Side-chain swaps in a nanobody against a bacterial YlxR family protein

The target was a bacterial YlxR family protein: MKTGRKKPGHIPERTCIGCNGKFAKSTLVRFVLTKDENLLADPLQSKPGRGVYLCKKMSCTEQAVKRKRLNRAFRRNLRDEVYNELMKAVKSYE

The starting binder was a nanobody, numbered sequentially rather than by an antibody scheme: QVQLQESGGGLVQAGGSLRLSCAASGRSFDIYSMGWFRKAPGKEREFVAAISGNGRKTYYADSVKGRFAFSRDNAKNTVYLQMNSLKPEDTAVYYCVAGISFLGIDTEEDLYDYWGQGTQVTVSS

Structure prediction before any mutation:
Amino acid sequence: MKTGRKKPGHIPERTCIGCNGKFAKSTLVRFVLTKDENLLADPLQSKPGRGVYLCKKMSCTEQAVKRKRLNRAFRRNLRDEVYNELMKAVKSYE
Amino acid sequence: QVQLQESGGGLVQAGGSLRLSCAASGRSFDIYSMGWFRKAPGKEREFVAAISGNGRKTYYADSVKGRFAFSRDNAKNTVYLQMNSLKPEDTAVYYCVAGISFLGIDTEEDLYDYWGQGTQVTVSS
Repeated sequence: MKTGRKKPGHIPERTCIGCNGKFAKSTLVRFVLTKDENLLADPLQSKPGRGVYLCKKMSCTEQAVKRKRLNRAFRRNLRDEVYNELMKAVKSYE
Repeated sequence: QVQLQESGGGLVQAGGSLRLSCAASGRSFDIYSMGWFRKAPGKEREFVAAISGNGRKTYYADSVKGRFAFSRDNAKNTVYLQMNSLKPEDTAVYYCVAGISFLGIDTEEDLYDYWGQGTQVTVSS
């Protein structure tokens, strides 16, 4: 007996804030902000709130850091420490 | 990625103390914000305490503030919850939790991806 159903043809896409490309959501890493406005990784892509997405490539993270792309995405003036944390967190997906 | 194992639970009289430990296996322990939640019979699971990955921020539920102290030892990949002045109301299964956040903390259980199996704390009157 089958207990699940697939929805063929529906592939949600999101924009990587590093390269601005659109990709299947499942190929990207997601981040949200904690209550105290620091990064929290969302490996299951299930956490509530505003999120940002990045390709798993470090070059996309480096571009987001260089261009301060989190500030616009989260509508906050985030500290340099938060951007350094982004680089640490993306490496943890390796 | 990270596996969590709690220890230090047990039976204690009201007014007593226990120290819970949570050992993490895996790499990069210092990137994990750590926390404790508890589940008492007939109650919803509730936040107890959180500590940031760098150890510089801690936050406590009002019901335990001043009685519990949360600390981390990154050299041993372990966090500790020192529980003093225990009350029967502290009786619960205590769960160690982790999320990837070097700087941040949070009180919402949905924000923690990794959970231990829990350790029972029973405080007799």

All structures and changes in binding came from computer predictions, not from laboratory measurements.

The first step made Ile100→Tyr + Ser101→His + Leu103→Tyr + Asp113→Tyr in the binder's CDR3 loop. Ile100 and Ser101 had hydrogen-bonded to the target's backbone at Ala41 and Leu39, Leu103 had rested on its Asn38, Glu81 and Glu85, and Asp113 had formed a salt bridge with its Lys47. Once these swaps were introduced, the prediction was looser binding. No reliable pose emerged, perhaps because the rings crowded the interface, and the starting design remained the template.

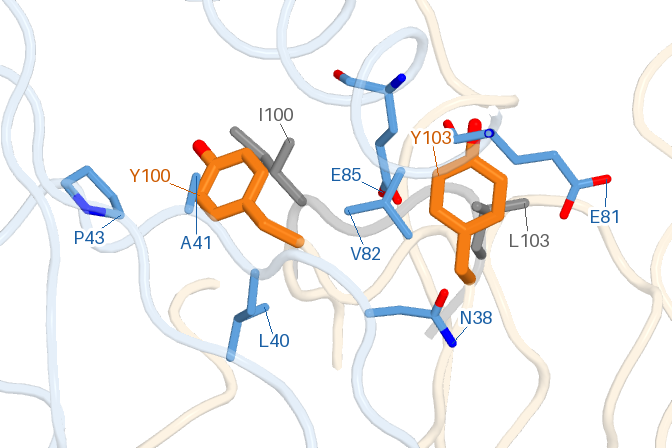
Leu103→Tyr and Ile100→Tyr overlaid on the template's pose near target Asn38, Ala41 and Glu85, with old side chains gray, new ones orange and target residues blue. The close-ups each come from a single predicted structure, whose polar contacts are dashed; the description keeps to bonds found in a majority of the models.

Next came Ser101→Met + Asp106→Asn, replacing side chains that had hydrogen-bonded to the target's backbone at Leu39 and Lys35. The pair registered as a predicted regression from the template. Its placement was uncertain, though methionine's lack of a hydroxyl may have contributed.

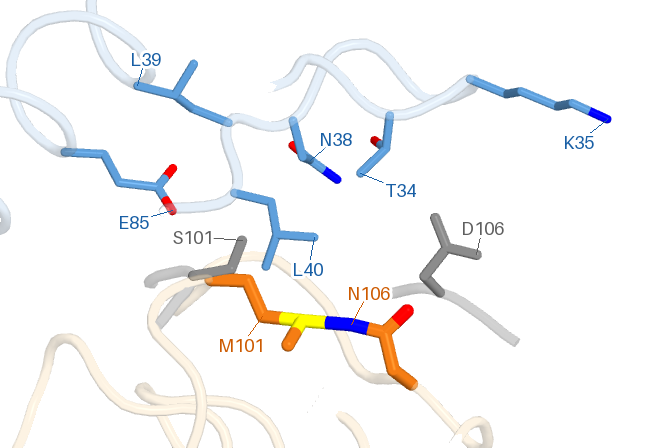
Ser101→Met and Asp106→Asn near target Lys35, Leu39 and Leu40.

Ser101→Ala + Leu111→Asp removed the same hydroxyl and put a charge where leucine had lain against target Leu40 and Lys47. With these swaps, the modelled binder appeared to hold the target less tightly. It had no dependable pose to show which swap mattered.

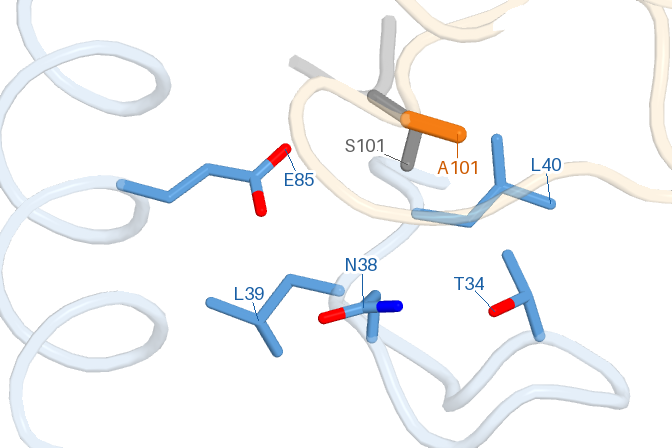
Ser101→Ala overlaid on the template's pose near target Leu39 and Leu40.

Leu111→Gly + Tyr112→Phe stripped that leucine away and trimmed a tyrosine with no lasting target contact. Introducing them lowered the predicted affinity. The new contacts could not be resolved, but glycine may have made the loop too flexible.

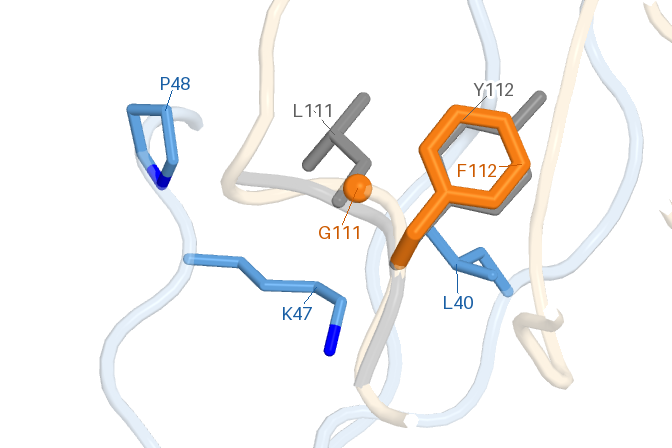
Leu111→Gly and Tyr112→Phe overlaid on the template's pose near target Leu40 and Lys47.

The following step combined Leu103→Ile + Ile105→Val + Tyr112→Lys + Tyr114→Gln. Of the old residues only Leu103 had sat firmly on the target, while Ile105 had grazed target Thr34 to Asp36, and Tyr114 target Pro43. Were the binder to take these on, the expected result would be weaker binding. No trustworthy contacts were available to explain why.

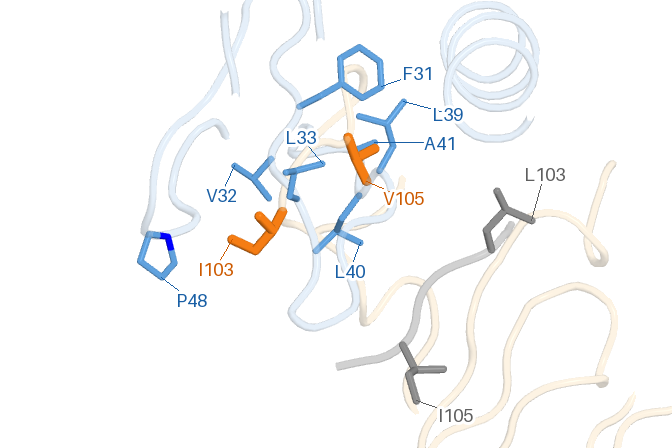
Leu103→Ile and Ile105→Val overlaid on the template's pose near target Phe31, Leu39 and Leu40.

Phe102→Leu + Ile105→Val + Asp110→Glu + Leu111→Val revisited positions 105 and 111, and also changed Phe102, which had leaned on target Glu85, and Asp110, which had brushed target Lys47. Within the binder, this set decreased the computed affinity. Each swap preserved its residue's broad chemistry, and without a settled pose none could be singled out.

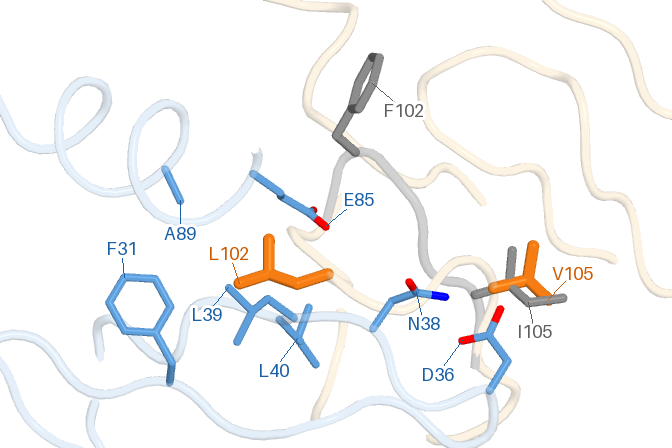
Phe102→Leu and Ile105→Val overlaid on the template's pose near target Phe31, Leu39 and Glu85.

Leu111→Ser alone put a small polar residue where leucine had met target Leu40 and Lys47. When it was introduced, the prediction was tighter binding, and this design became the template. Serine only skimmed those residues, but the binder's neighboring Asp110 gained a backbone hydrogen bond to target Lys47. Shedding the leucine may have let the loop settle differently. The earlier replacements here had all come with other swaps, which could have masked such a benefit.

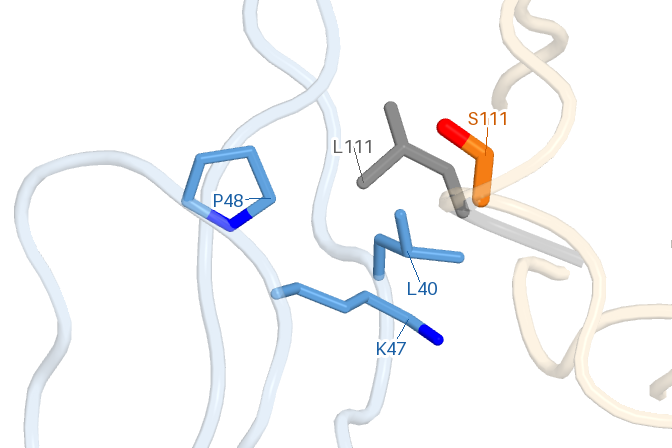
Leu111→Ser beside target Leu40, Lys47 and Pro48.

Then came Ile31→Phe + Gly104→Ser + Asp110→Gln + Ser111→Asn. Besides altering the two residues beside target Lys47, it replaced Ile31 in CDR1, which had lightly touched target Lys88 and Ser92, and Gly104, which had skirted target Thr34, Asp36 and Asn38. The result was a large predicted regression from the template. No clear pose formed, possibly because every swap added bulk.

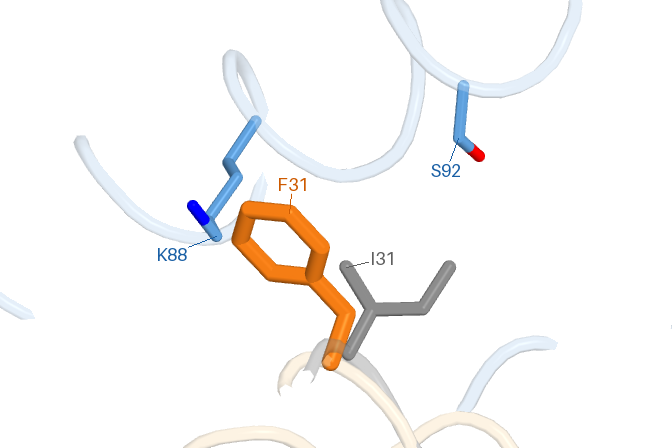
Ile31→Phe overlaid on the template's pose near target Lys88 and Ser92.

Ile31→Leu on its own merely moved a branch in the side chain next to target Lys88 and Ser92. With it, the modelled binder appeared to bind far less tightly. It could not be placed reliably, and the faint original contacts did not explain so large a drop. Isoleucine branches at its beta carbon, next to the backbone, and CDR1 may have depended on that shape.

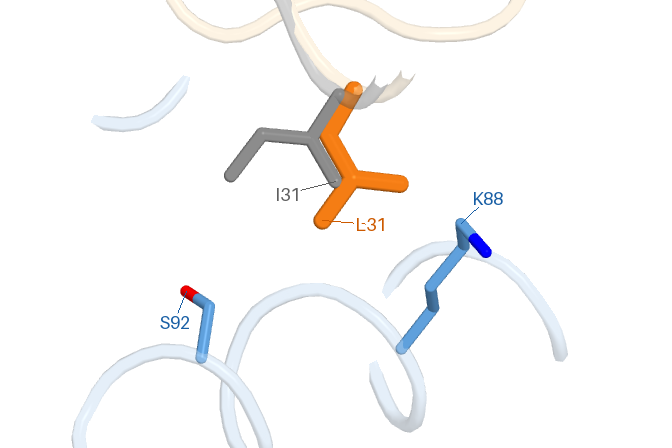
Ile31→Leu overlaid on the template's pose near target Lys88 and Ser92.

In Phe102→Leu + Glu108→Arg, the outgoing phenylalanine had lain against target Glu85 and Lys88, with a backbone hydrogen bond to the former, while the glutamate had no regular partner. Introducing the pair greatly raised the predicted affinity, and both swaps entered the template. The binder shifted, and Leu102 nestled among target Phe31, Leu39, Glu85 and Leu86. Both Leu102 and Leu103 bonded backbone to backbone with target Leu39, while Arg108 just reached target Asp36. The binder's Lys57 lost its salt bridge to that aspartate, and Ser101 lost its hydrogen bond.

Leucine probably suited this hydrophobic patch between the target's strands and helix better than a rigid ring did. However, it was never tested alone and had appeared in an earlier losing set, so removing a negative charge near target Asp36 may also have mattered.

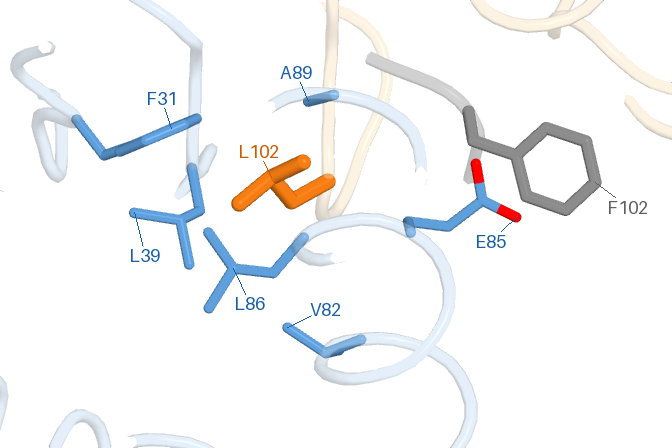
Phe102→Leu among target Phe31, Leu39, Glu85 and Leu86, with the old binder overlaid on the new pose.

Asn54→Ser changed a CDR2 residue that had made no consistent contact. Within the binder, it left the computed affinity about the same and was not kept. Serine likewise found no partner, suggesting a peripheral position, although the binder's Asp106 stopped packing against target Asn38.

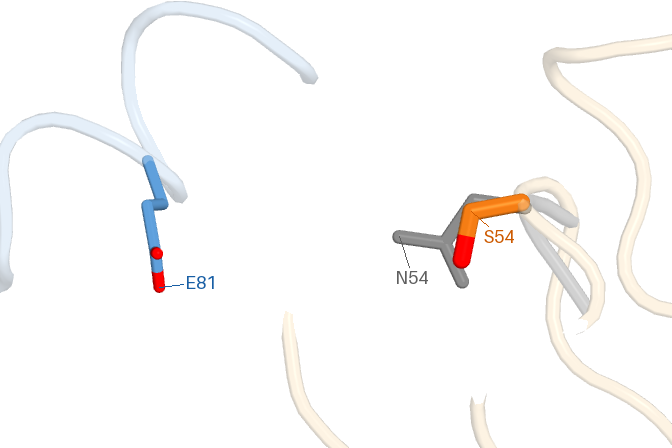
Asn54→Ser shown with target Glu81.

Ser101→Met + Tyr114→Trp enlarged two residues in glancing contact, the first with target Leu39 and Leu40, the second with target Pro43. With both introduced, predicted binding held steady, and the template stayed. Methionine settled on target Leu40 and tryptophan on target Pro43, so extra hydrophobic contact there seemed to add little. Unlike in the earlier methionine step, Ser101 had no hydrogen bond left to lose, which may explain the tolerance.

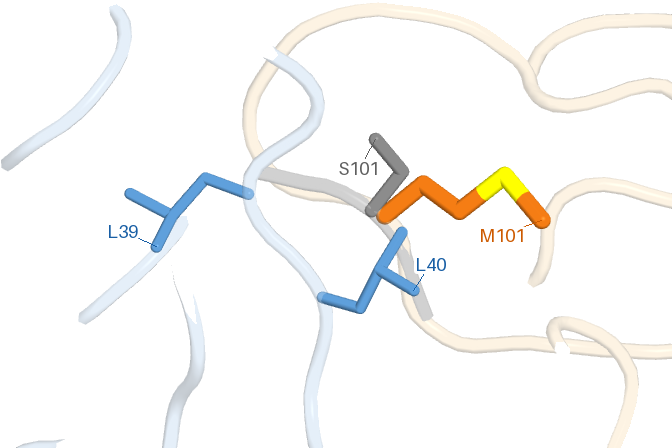
Ser101→Met beside target Leu39 and Leu40.

Another step made Ile31→Val + Gly99→Val + Asp110→Glu + Ser111→Asp. Ile31 had by now come to rest on target Lys88, Gly99 had no stable contact, Asp110 had grazed target Lys47 and Pro48, and Ser111 target Leu40 and Lys47. The set was a predicted improvement on the template and was carried forward. Val31 kept its predecessor's contact, Glu110 had no steady partner, and target Leu40 met Asp111 firmly and Val99 faintly.

Elsewhere, the binder's Arg108 formed a salt bridge with target Asp36, Arg27 bonded to the backbone of target Glu94, and Leu102 reached target Val82. Asp106 no longer sat near the like-charged target Asp36, though Leu103 lost its backbone bond. The gain may have come from this overall adjustment, and no single swap could be credited. Valine did preserve the beta branch at position 31.

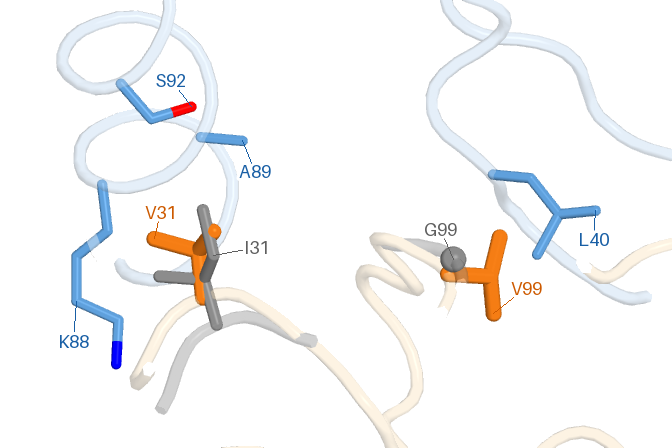
Ile31→Val and Gly99→Val near target Leu40, Lys88 and Ser92.

Asp111→Leu + Asp113→Gln removed two acids, one resting on target Leu40, the other on target Pro43 and salt-bridged to target Lys47. Were the binder to adopt both, binding would be expected to weaken, so they were dropped. Leu111 spread over target Thr34, Leu40, Lys47 and Pro48, while Gln113 touched target Pro43 and Leu44 and hydrogen-bonded to the lysine. The added packing apparently could not replace the charge pairing, or leucine was itself unfavorable at 111, as the lone serine swap had suggested.

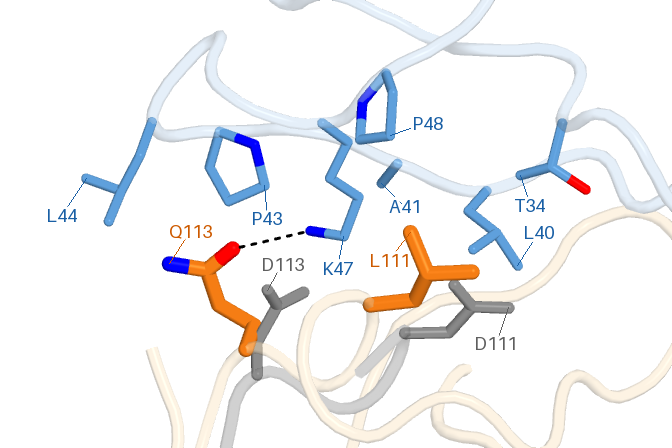
Asp111→Leu and Asp113→Gln near target Leu40, Pro43 and Lys47.

Arg27→Tyr + Ser28→Glu + Lys57→Gly + Ile100→Leu spanned all three binding loops. Arg27 had bonded to target Glu94, Ser28 had touched target Ser92, Lys57 had sat near the like-charged target Arg79, and Ile100 had met target Ala41 through both packing and a backbone bond. When these were introduced, the prediction was far looser binding. No credible pose remained. Losing arginine's hydrogen bond or isoleucine's strand-favoring shape could have been responsible.

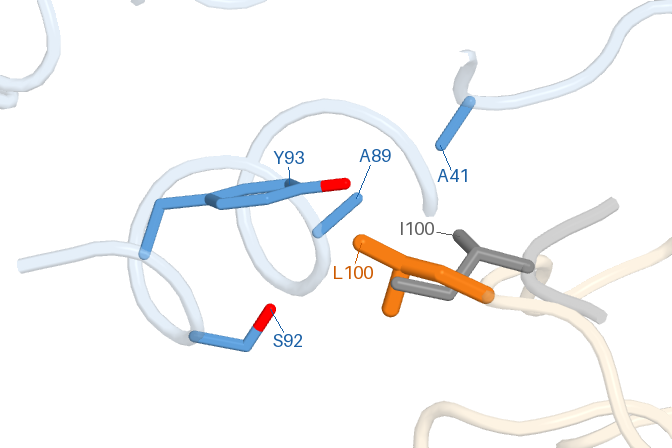
Ile100→Leu overlaid on the template's pose near target Ala41, Ala89 and Tyr93.

Leu103→Gly + Asp106→Thr removed a leucine lying on target Asn38, Leu39 and Val82, and an aspartate hydrogen-bonded to that asparagine. With them, the modelled binder appeared to bind about as tightly, and the template was retained. Gly103 made a backbone hydrogen bond to target Glu85, Thr106 brushed target Asn38 and Leu40, and Ile100 gained contact with target Ala89. These gains may have offset the losses.

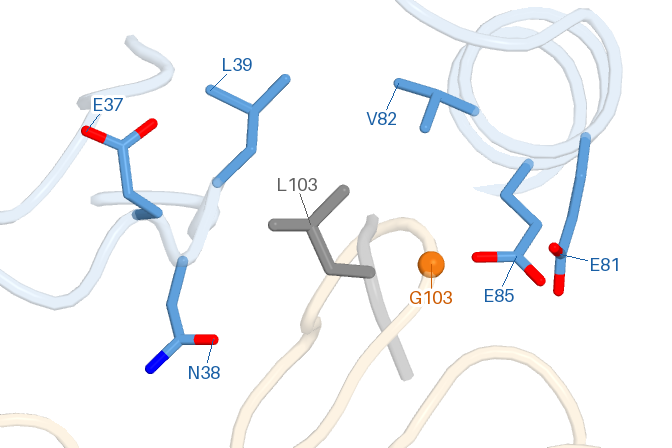
Leu103→Gly near target Asn38, Leu39, Val82 and Glu85.

The best design overall carried Ile31→Val + Gly99→Val + Phe102→Leu + Glu108→Arg + Asp110→Glu + Leu111→Asp. It had a confidently modelled interface and was predicted to bind far better than the start.

Its sequence was: QVQLQESGGGLVQAGGSLRLSCAASGRSFDVYSMGWFRKAPGKEREFVAAISGNGRKTYYADSVKGRFAFSRDNAKNTVYLQMNSLKPEDTAVYYCVAVISLLGIDTREEDYDYWGQGTQVTVSS

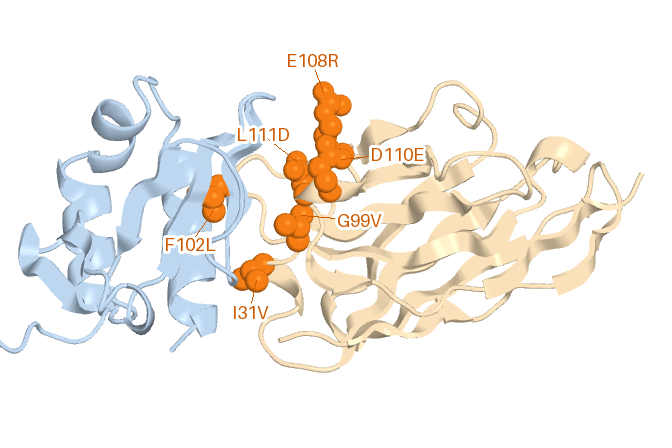
The whole final complex, with the target pale blue, the binder pale orange and side chains that differ from the start as orange spheres.

The predictions favored a CDR3 whose backbone paired with target Leu39 and Ala41 through binder positions 102 and 100, with isoleucine at 100 and a leucine at 102 reaching target Phe31, Val82 and Leu86. Around that core they favored complementary charges, with Arg108 facing target Asp36 and Asp113 facing target Lys47, although these preferences all rested on combined swaps. In CDR1, Arg27, Ser28 and Val31 held the target's C-terminal end.

Single swaps supported a small polar serine over leucine at binder position 111, where aspartate later served, and isoleucine over leucine at 31, where the similarly branched valine also served. Positions 54, 101, 103, 106 and 114 accepted changes in the later templates without predicted gain. The predictions argued against leucine or phenylalanine at 31, against loading CDR3 with several aromatic rings at once, and against trading the acids near target Lys47 for more packing.